Engineer: A phenylalanine stands out among the many charged residues of this site. The target is a YhcH/YjgK/YiaL family protein from Bacillales, and the binder is a 91-residue helical minibinder.

The target sequence: MIISDVKHFEQERHLWPAAVARGIDYILNRNLGDAELGRYDLEGDNGHLMYANVQESVTRPREEQIPESHRVYTDIQFLVSGEERLCFYRLNDQSIIVDNKFESHDIAFYESDPDQLETDILLKPGMFAVCFPSDIHRPNCLITESTTNKKIVIKIHKDLLHL

The starting binder: MEEIIKKVSNAIQIFADENIDDNADYTRARQAAIKEVFEGIEELESTGEIPKAKLLRLFRMMGMAINLSLGDKDTLLEQLRKILKEIKALQ

Here is the predicted structure of the unmutated complex.
């Protein structure tokens, strides 16, 4: 898990994998924050190595979100507008998959265990989180009330990260 | 309860019948369908007749459906039909 923001990006970019820094560069240089909703191919054939989803969602109570992970792609979850609680925990021997869609959709859903300690990230506009395959996370949680959020999710293929 | 089920069923059918030519058409149709099904579940909640655990399961199925179906109409449609089946089972 990496948590950062655009205000400190240029100072800190050398500390991150090069592909993560390029993902943020694409958001800023292509002005994806103002782009129409949809998919944008960034690197590789048809965006196979890197693509963006520019999306809008309404945040919901944490209890309605099921923990998830990806196997092939790492996420950059960049908040454009609104506010979001991103809950996560690190993959461990207690993690139980309840719906495995890795082969068809690069996603699996995990048991919502009330005894699993999670870390909460409070995302504000211009902040972002990098979710590796080992970060089991609940996106789209409200902080105090439901908000309509604009978000950019960069998908980075594991080959670009040597995973 | 039957009126809510008819409303949700109709919203899913409208989504099924949408002609999707590009990402903007899909995004619009998807947002409309998701909104209508959430409203249907919220109407069920407002009746006070449905156990909280069953309502929570329906809301969780929506969250999973949304995250599974980015860019894929057939996947979202399949998931919304499963949610409708669970709603009908509450009768």
């Amino acid at each position: 898990m990496i948590i950062s923001d655009v205000k400190h990006f240029e100072q800190e970019r050398h500390l991150w994998p090069a592909a993560v820094a390029r993902g943020i560069d694409y958001i800023l240089n292509r002005n994806l924050g103002d782009a129409e909703l949809g998919r944008y191919d960034l690197e590789g054939d048809n965006g196979h190595l890197m693509y963006a989803n520019v999306q809008e969602s309404v945040t919901r109570p944490r209890e309605e979100q099921i923990p998830e992970s990806h196997r092939v792609y790492t996420d950059i979850q960049f908040l454009v507008s609104g506010e979001e609680r991103l809950c996560f925990y690190r993959l461990n021997d207690q993690s139980i998959i309840v719906d495995n869609k890795f082969e068809s959709h690069d996603i699996a859903f995990y048991e919502s265990d009330p005894d699993q300690l999670e870390t909460d990230i409070l995302l504000k506009p211009g902040m972002f989180a990098v979710c590796f395959p080992s970060d089991i996370h609940r996106p789209n949680c409200l902080i105090t009330e439901s908000t309509t959020n604009k978000k950019i999710v960069i998908k980075i293929h594991k080959d670009l990260l040597h995973l | 309860m039957e009126e809510i089920i008819k409303k949700v069923s109709n919203a899913i059918q409208i989504f099924a019948d949408e002609n999707i030519d590009d990402n903007a058409d899909y995004t619009r149709a998807r947002q409309a369908a998701i909104k209508e099904v959430f409203e249907g579940i919220e109407e069920l909640e407002s009746t006070g007749e449905i156990p909280k655990a069953k309502l929570l399961r329906l809301f969780r199925m929506m969250g999973m459906a949304i995250n599974l179906s980015l860019g894929d109409k057939d996947t979202l449609l399949e998931q919304l039909r499963k949610i409708l089946k669970e709603i009908k089972a509450l009768q």

Where does that ring sit?

Analyst: It is target F109, on a strand facing binder helix 3. Every structure and outcome here is a computed prediction, with no experimental measurement behind it.

Engineer: Take F59K, on binder helix 3. The phenylalanine lies against target R60 and E64.

Analyst: The substitution is expected to enhance affinity. K59 forms a salt bridge with target E64, and binder N23 gains contact with target G38. Pairing with the glutamate probably outweighs having a positive charge near target R60. This mutant becomes the parent, the best design so far, on which further substitutions are made.

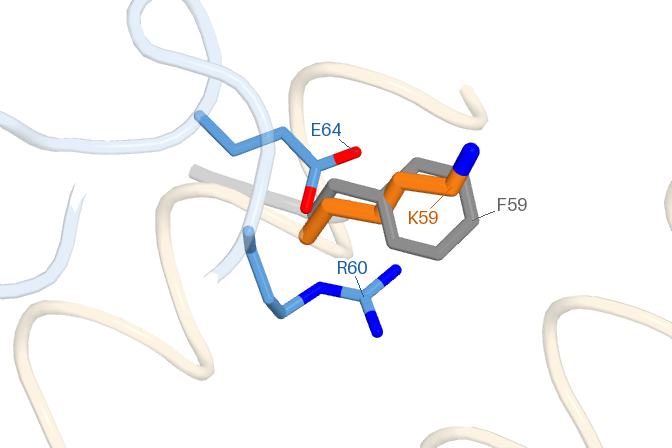
F59K beside target R60 and E64, with the old side chain gray, the new one orange and target residues blue. Here and below, any dashes link polar atoms that lie close in one sampled model; the text follows the consensus of the predictions, so the two can differ.

Engineer: What about K59Q, at the lysine that now pairs with target E64?

Analyst: The predicted effect is negative. Glutamine hydrogen-bonds to E64 and removes the like-charge pairing with target R60, but the salt bridge goes, as does binder N23's contact with target G38. A neutral hydrogen bond seems a poor replacement for the charge pair, so K59 stays.

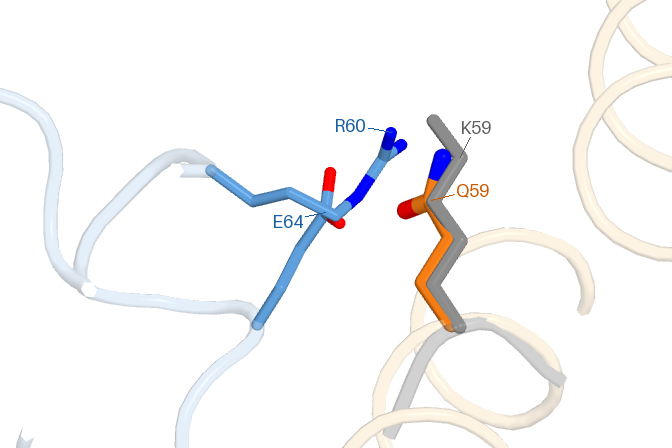
K59Q with target R60 and E64.

Engineer: Consider T27A with N67Q. On binder helix 2, T27 touches target L37; on helix 3, N67 hydrogen-bonds to target E68.

Analyst: Together they are predicted to stabilize the complex, and both enter the parent. A27 still meets L37, and binder A24 picks up target E36. Q67 keeps the E68 bond, lies against target F109 and adds a hydrogen bond to target N140. Glutamine's extra methylene may supply the reach, though neither substitution can take the credit alone.

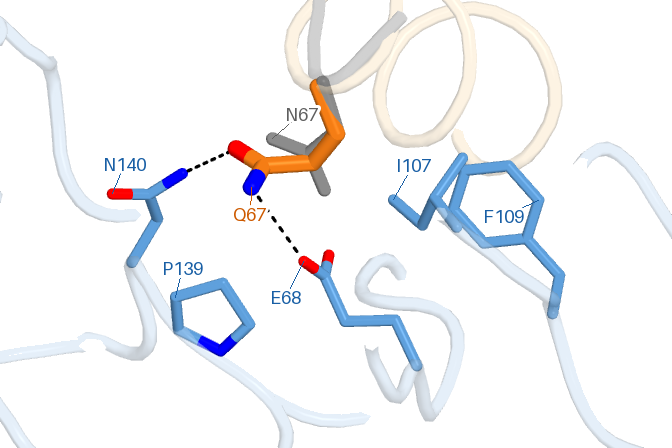
N67Q among target E68, F109 and N140.

Engineer: And R60M with T75H? The binder's own R60 hydrogen-bonds to the backbone of target E63 and rests against target E64 and I66. T75, on helix 4, hydrogen-bonds to target H105.

Analyst: This pair is expected to hurt. H75 keeps the bond to H105, and methionine still covers E64 and I66, but it cannot donate a hydrogen bond to the backbone, a plausible cost. Binder Q67 also loses its bond to target N140, and binder Q31 its close fit against target E56. The parent stands.

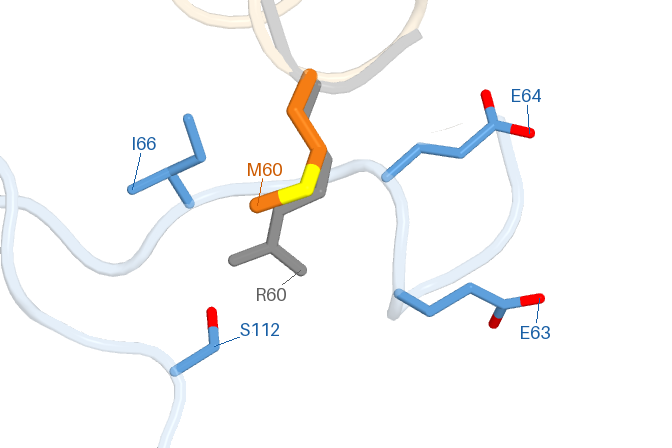
R60M with target E63, E64 and I66.

Engineer: How do N23Q and Q31H fare on helix 2? N23 touches target G38, while Q31 lies against target E56 and hydrogen-bonds to its backbone.

Analyst: Predicted affinity is essentially unchanged. Q23 adds contact with target R39 and a bond to its backbone, whereas H31 only grazes target E56 and V58. A gain and a loss may cancel. Neither is kept.

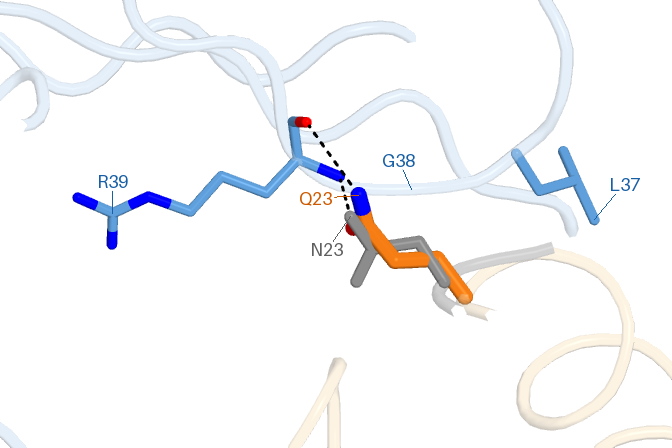
N23Q alongside target L37, G38 and R39.

Engineer: Suppose we combine R28N, L56V and R60F. Binder R28 skims target E36, L56 contacts target E63 and E64, and binder R60 has its bond to the E63 backbone.

Analyst: The combination is predicted to impair binding and is set aside. N28 just brushes target L37, the shorter V56 hardly reaches E63, and F60 touches target E64 and I66 without the backbone bond. Binder Q31 and Q67 lose their bonds to target E56 and N140. A weaker hold on the target's E63 and E64 region is a likely contributor.

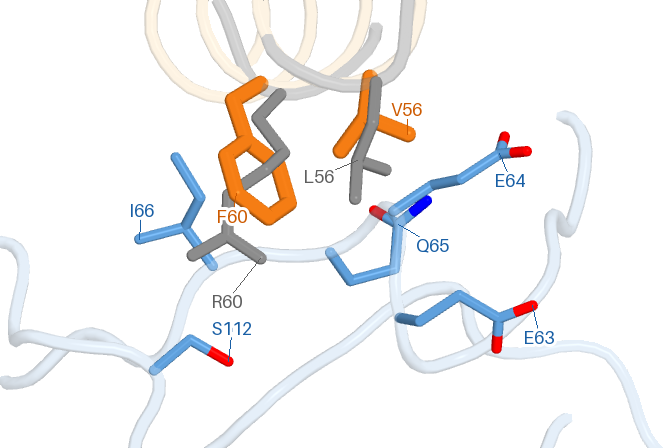
R60F and L56V near target E63, E64 and I66.

Engineer: What of A27V, E42Y and T75Q? A27 sits against target L37, E42 on helix 2 forms a salt bridge with target R60, and T75 bonds to target H105.

Analyst: The predicted effect is strongly negative. No reliable placement of the binder emerges, so there are no new contacts to interpret. Tyrosine cannot keep a salt bridge, and valine might crowd L37, but the cause remains unresolved. The parent keeps all three residues.

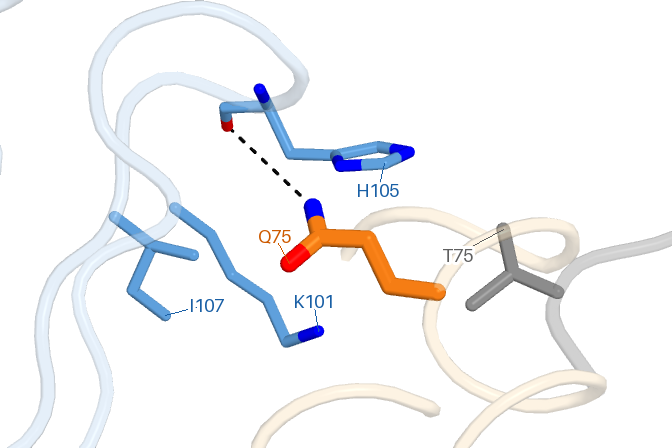
T75Q near target K101, H105 and I107.

Engineer: Take R60Y with M64L. Binder R60 spans target E63, E64 and I66, and M64 on helix 3 touches target I66, D99 and F109.

Analyst: They are expected to reduce affinity sharply, so neither is retained. Y60 holds only I66, while L64 keeps I66 and F109. Binder L56 comes away from target E63 and E64, and Q31 loses its bond to the target E56 backbone. This suggests that one end of helix 3 loses its seating without the arginine, although leucine may share the blame.

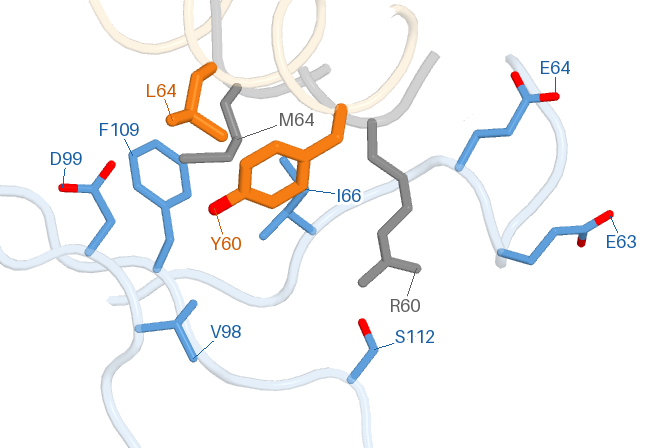
R60Y and M64L with target E63, E64, I66, D99 and F109.

Engineer: How about Q31R, M64R and Q67N? Q31 bonds to the backbone of target E56, M64 covers target I66, D99 and F109, and Q67 bonds to target E68 and N140.

Analyst: The mutant is predicted to destabilize the complex severely and is dropped. R31 gains a salt bridge with E56 but gives up the backbone bond. R64 lies against I66 and F109 without pairing with D99, probably an expensive place for a charge. N67 keeps E68 but falls short of N140, and binder A24 leaves target E36.

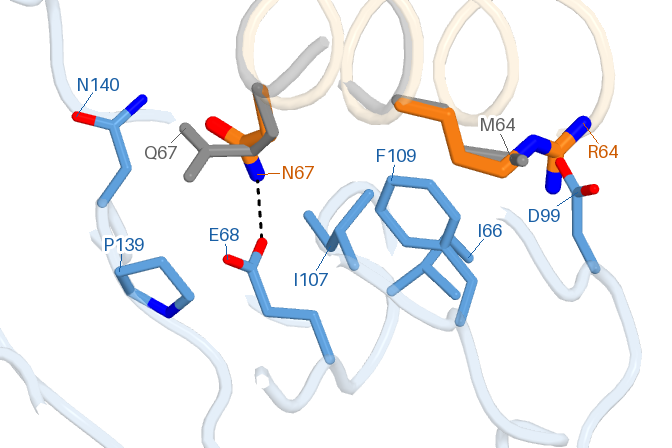
Q67N and M64R among target I66, E68, D99, F109 and N140.

Engineer: What does E42D do? The binder's glutamate pairs with target R60.

Analyst: It is expected neither to help nor to hurt appreciably. Aspartate makes the same salt bridge, which suggests that either length of acidic side chain can serve. The parent retains E42.

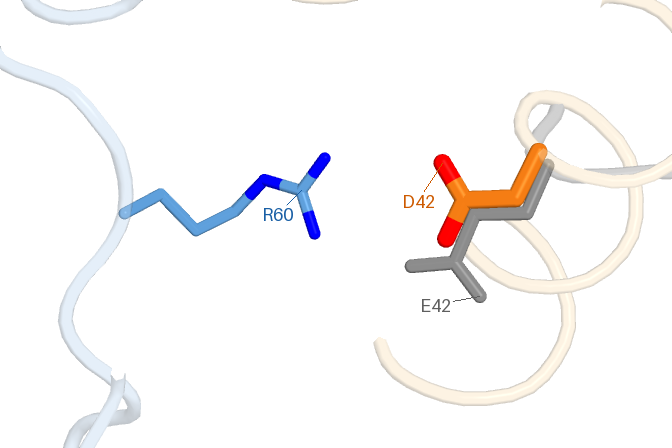
E42D facing target R60.

Engineer: Consider A27K, L70Y and T75N. A27 touches target L37, L70 in the loop after helix 3 touches target Q55, and T75 bonds to target H105.

Analyst: Affinity is expected to fall, so the parent is unchanged. Each replacement keeps its partner, and K27 also reaches target G38. Elsewhere, binder A24 and Q31 ease away from target E36 and E56, and Q67 loses its bond to target E68. The added bulk at 27 or 70 may nudge the binder out of position.

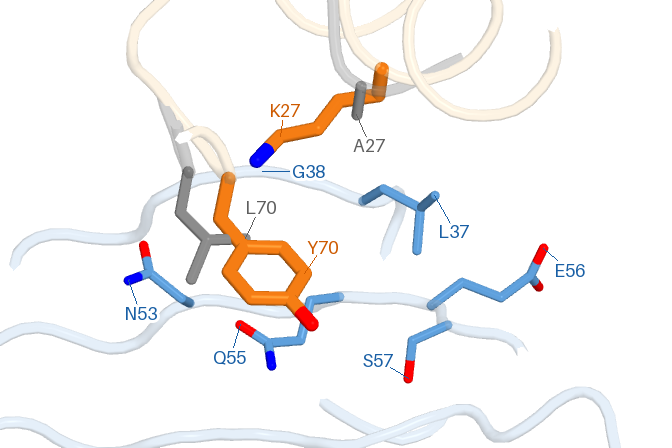
L70Y and A27K near target L37, G38 and Q55.

Engineer: And G71N? That binder loop glycine has no consistent contact with the target.

Analyst: The predicted effect is neutral. Asparagine adds a hydrogen bond to target N53, but a surface bond may merely replace one to water. G71 stays.

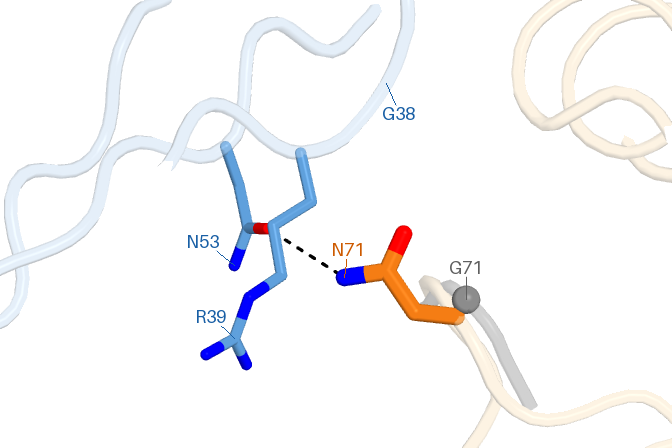
G71N with target G38, R39 and N53.

Engineer: What happens with A24H, G63A and M64I? A24 on helix 2 touches target E36, G63 on helix 3 grazes target E64, and M64 meets target I66, D99 and F109.

Analyst: This set is predicted to improve binding and becomes the parent. H24 keeps E36, reaches target Y40 and hydrogen-bonds to the backbone of target L37. A63 lightly touches target E64 and Q65, and I64 holds I66 and F109 without D99. Binder K59 is no longer close to target R60, while Q31 loses its bond to the target E56 backbone. Histidine's new contacts could help, as could alanine's greater helix preference, but their shares are unknown.

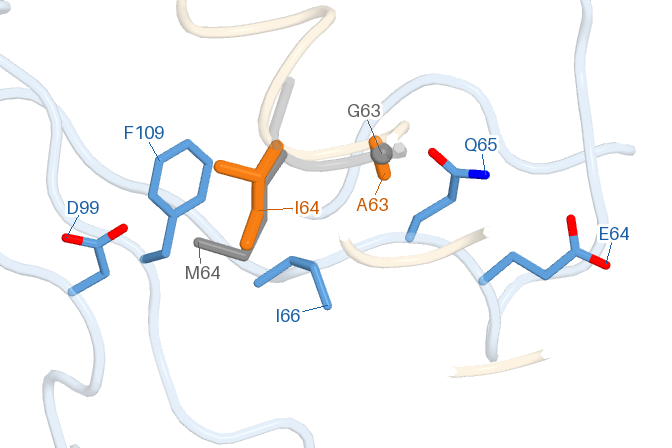
M64I and G63A beside target E64, Q65, I66 and F109.

Engineer: What about L68V? This helix 3 leucine contacts target K101, H105 and F109.

Analyst: Little change in affinity is predicted, and leucine remains. Valine keeps K101 and F109 but misses H105. Binder R28 gains a salt bridge with target E36, while Q67 loses its bond to target N140. Either these changes offset each other, or the lost contacts contribute little.

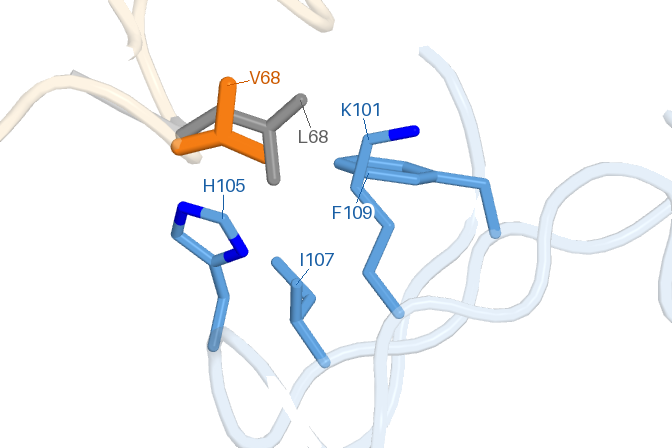
L68V with target K101, H105 and F109.

Engineer: Take R60D, A63E and I64Y. Binder R60 bonds to the target E63 backbone, A63 skims target E64 and Q65, and I64 rests on target I66 and F109.

Analyst: These are expected to hurt badly, and none is kept. Binder E63 does form a salt bridge with target R60, Y64 bonds to target D99, and L70 reaches target N53. However, D60 loses the backbone bond and scarcely meets target E64 and I66. Y64 leaves I66, binder L56 leaves target E63 and E64, and Q67 loses target N140. A short acid beside two target glutamates is a likely liability.

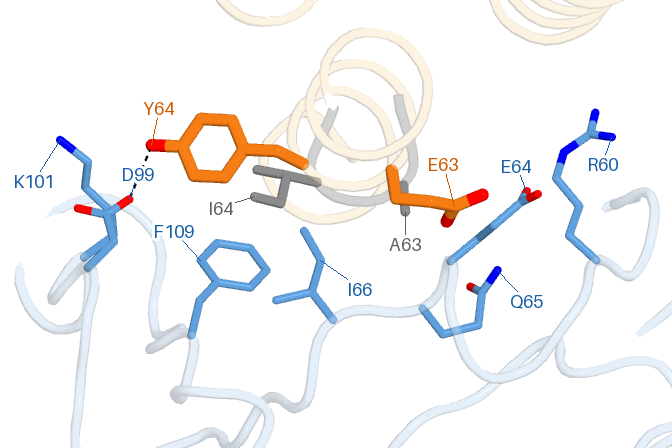
I64Y and A63E among target R60, Q65, I66, D99 and F109.

Engineer: How do H24A, K59N and T75H compare? H24 engages target E36, Y40 and the L37 backbone, K59 pairs with target E64, and T75 bonds to target H105.

Analyst: They are predicted to destabilize the complex, so the parent holds. A24 retains only E36, N59 trades the salt bridge for hydrogen bonds to target R60 and E64, and H75 still bonds to H105. Binder R28 and Q31 gain polar links to target E36 and E56, but binder E42 and D72 lose theirs to target R60 and H105. Removing the charge at 59 probably contributes, as with glutamine.

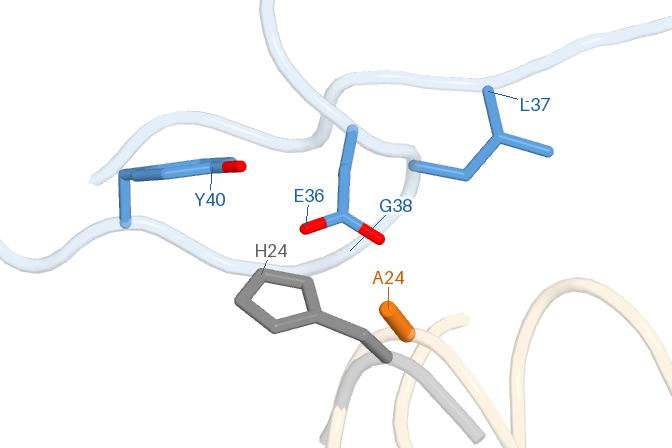
H24A near target E36, L37 and Y40.

Engineer: And K59P with L70F? K59 has its salt bridge to target E64, and L70 touches target Q55.

Analyst: A large loss of affinity is expected. F70 still meets Q55, but P59 makes no lasting contact and the binder shifts. Binder N23 loses target R39, and Q67 loses its bonds to target E68 and N140. Proline removes the charge and lacks the backbone NH that a helix needs, so it is the likelier cause. Neither is kept.

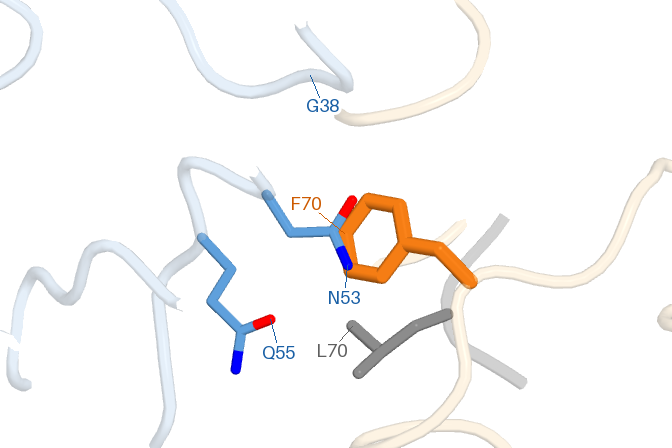
L70F with target G38, N53 and Q55.

Engineer: Which design comes out best overall?

Analyst: The parent carrying A24H, T27A, F59K, G63A, M64I and N67Q. It is predicted to bind far better than the start, and its interface is modelled with confidence.

Its sequence: MEEIIKKVSNAIQIFADENIDDNHDYARARQAAIKEVFEGIEELESTGEIPKAKLLRLKRMMAIAIQLSLGDKDTLLEQLRKILKEIKALQ

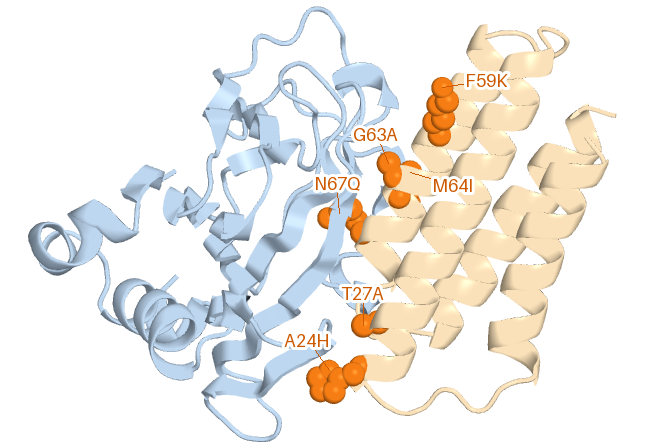
The final complex, with the target pale blue, the binder pale orange and side chains that differ from the start as orange spheres.

Engineer: So what does this target want from a binder?

Analyst: The predictions favor an interface carried by helix 3. Lysine at binder position 59 pairs with target E64, the best isolated evidence here. Arginine at 60 bonds to the target E63 backbone, with L56 alongside. Aliphatic side chains at 64 and 68 cover target I66 and F109, with valine tolerated at 68, and glutamine at 67 reaches target E68 and N140.

Around that core, they favor histidine at 24 near target Y40, a small residue at 27 against target L37, an acid at 42 for target R60, and threonine at 75 for target H105. These preferences rest largely on combined substitutions, so they are less certain.

They argue against replacing binder R60, neutralizing position 59, putting proline in helix 3, or placing arginine or tyrosine at 64. An extra hydrogen bond or salt bridge does not by itself raise predicted affinity, especially when established contacts are given up for it.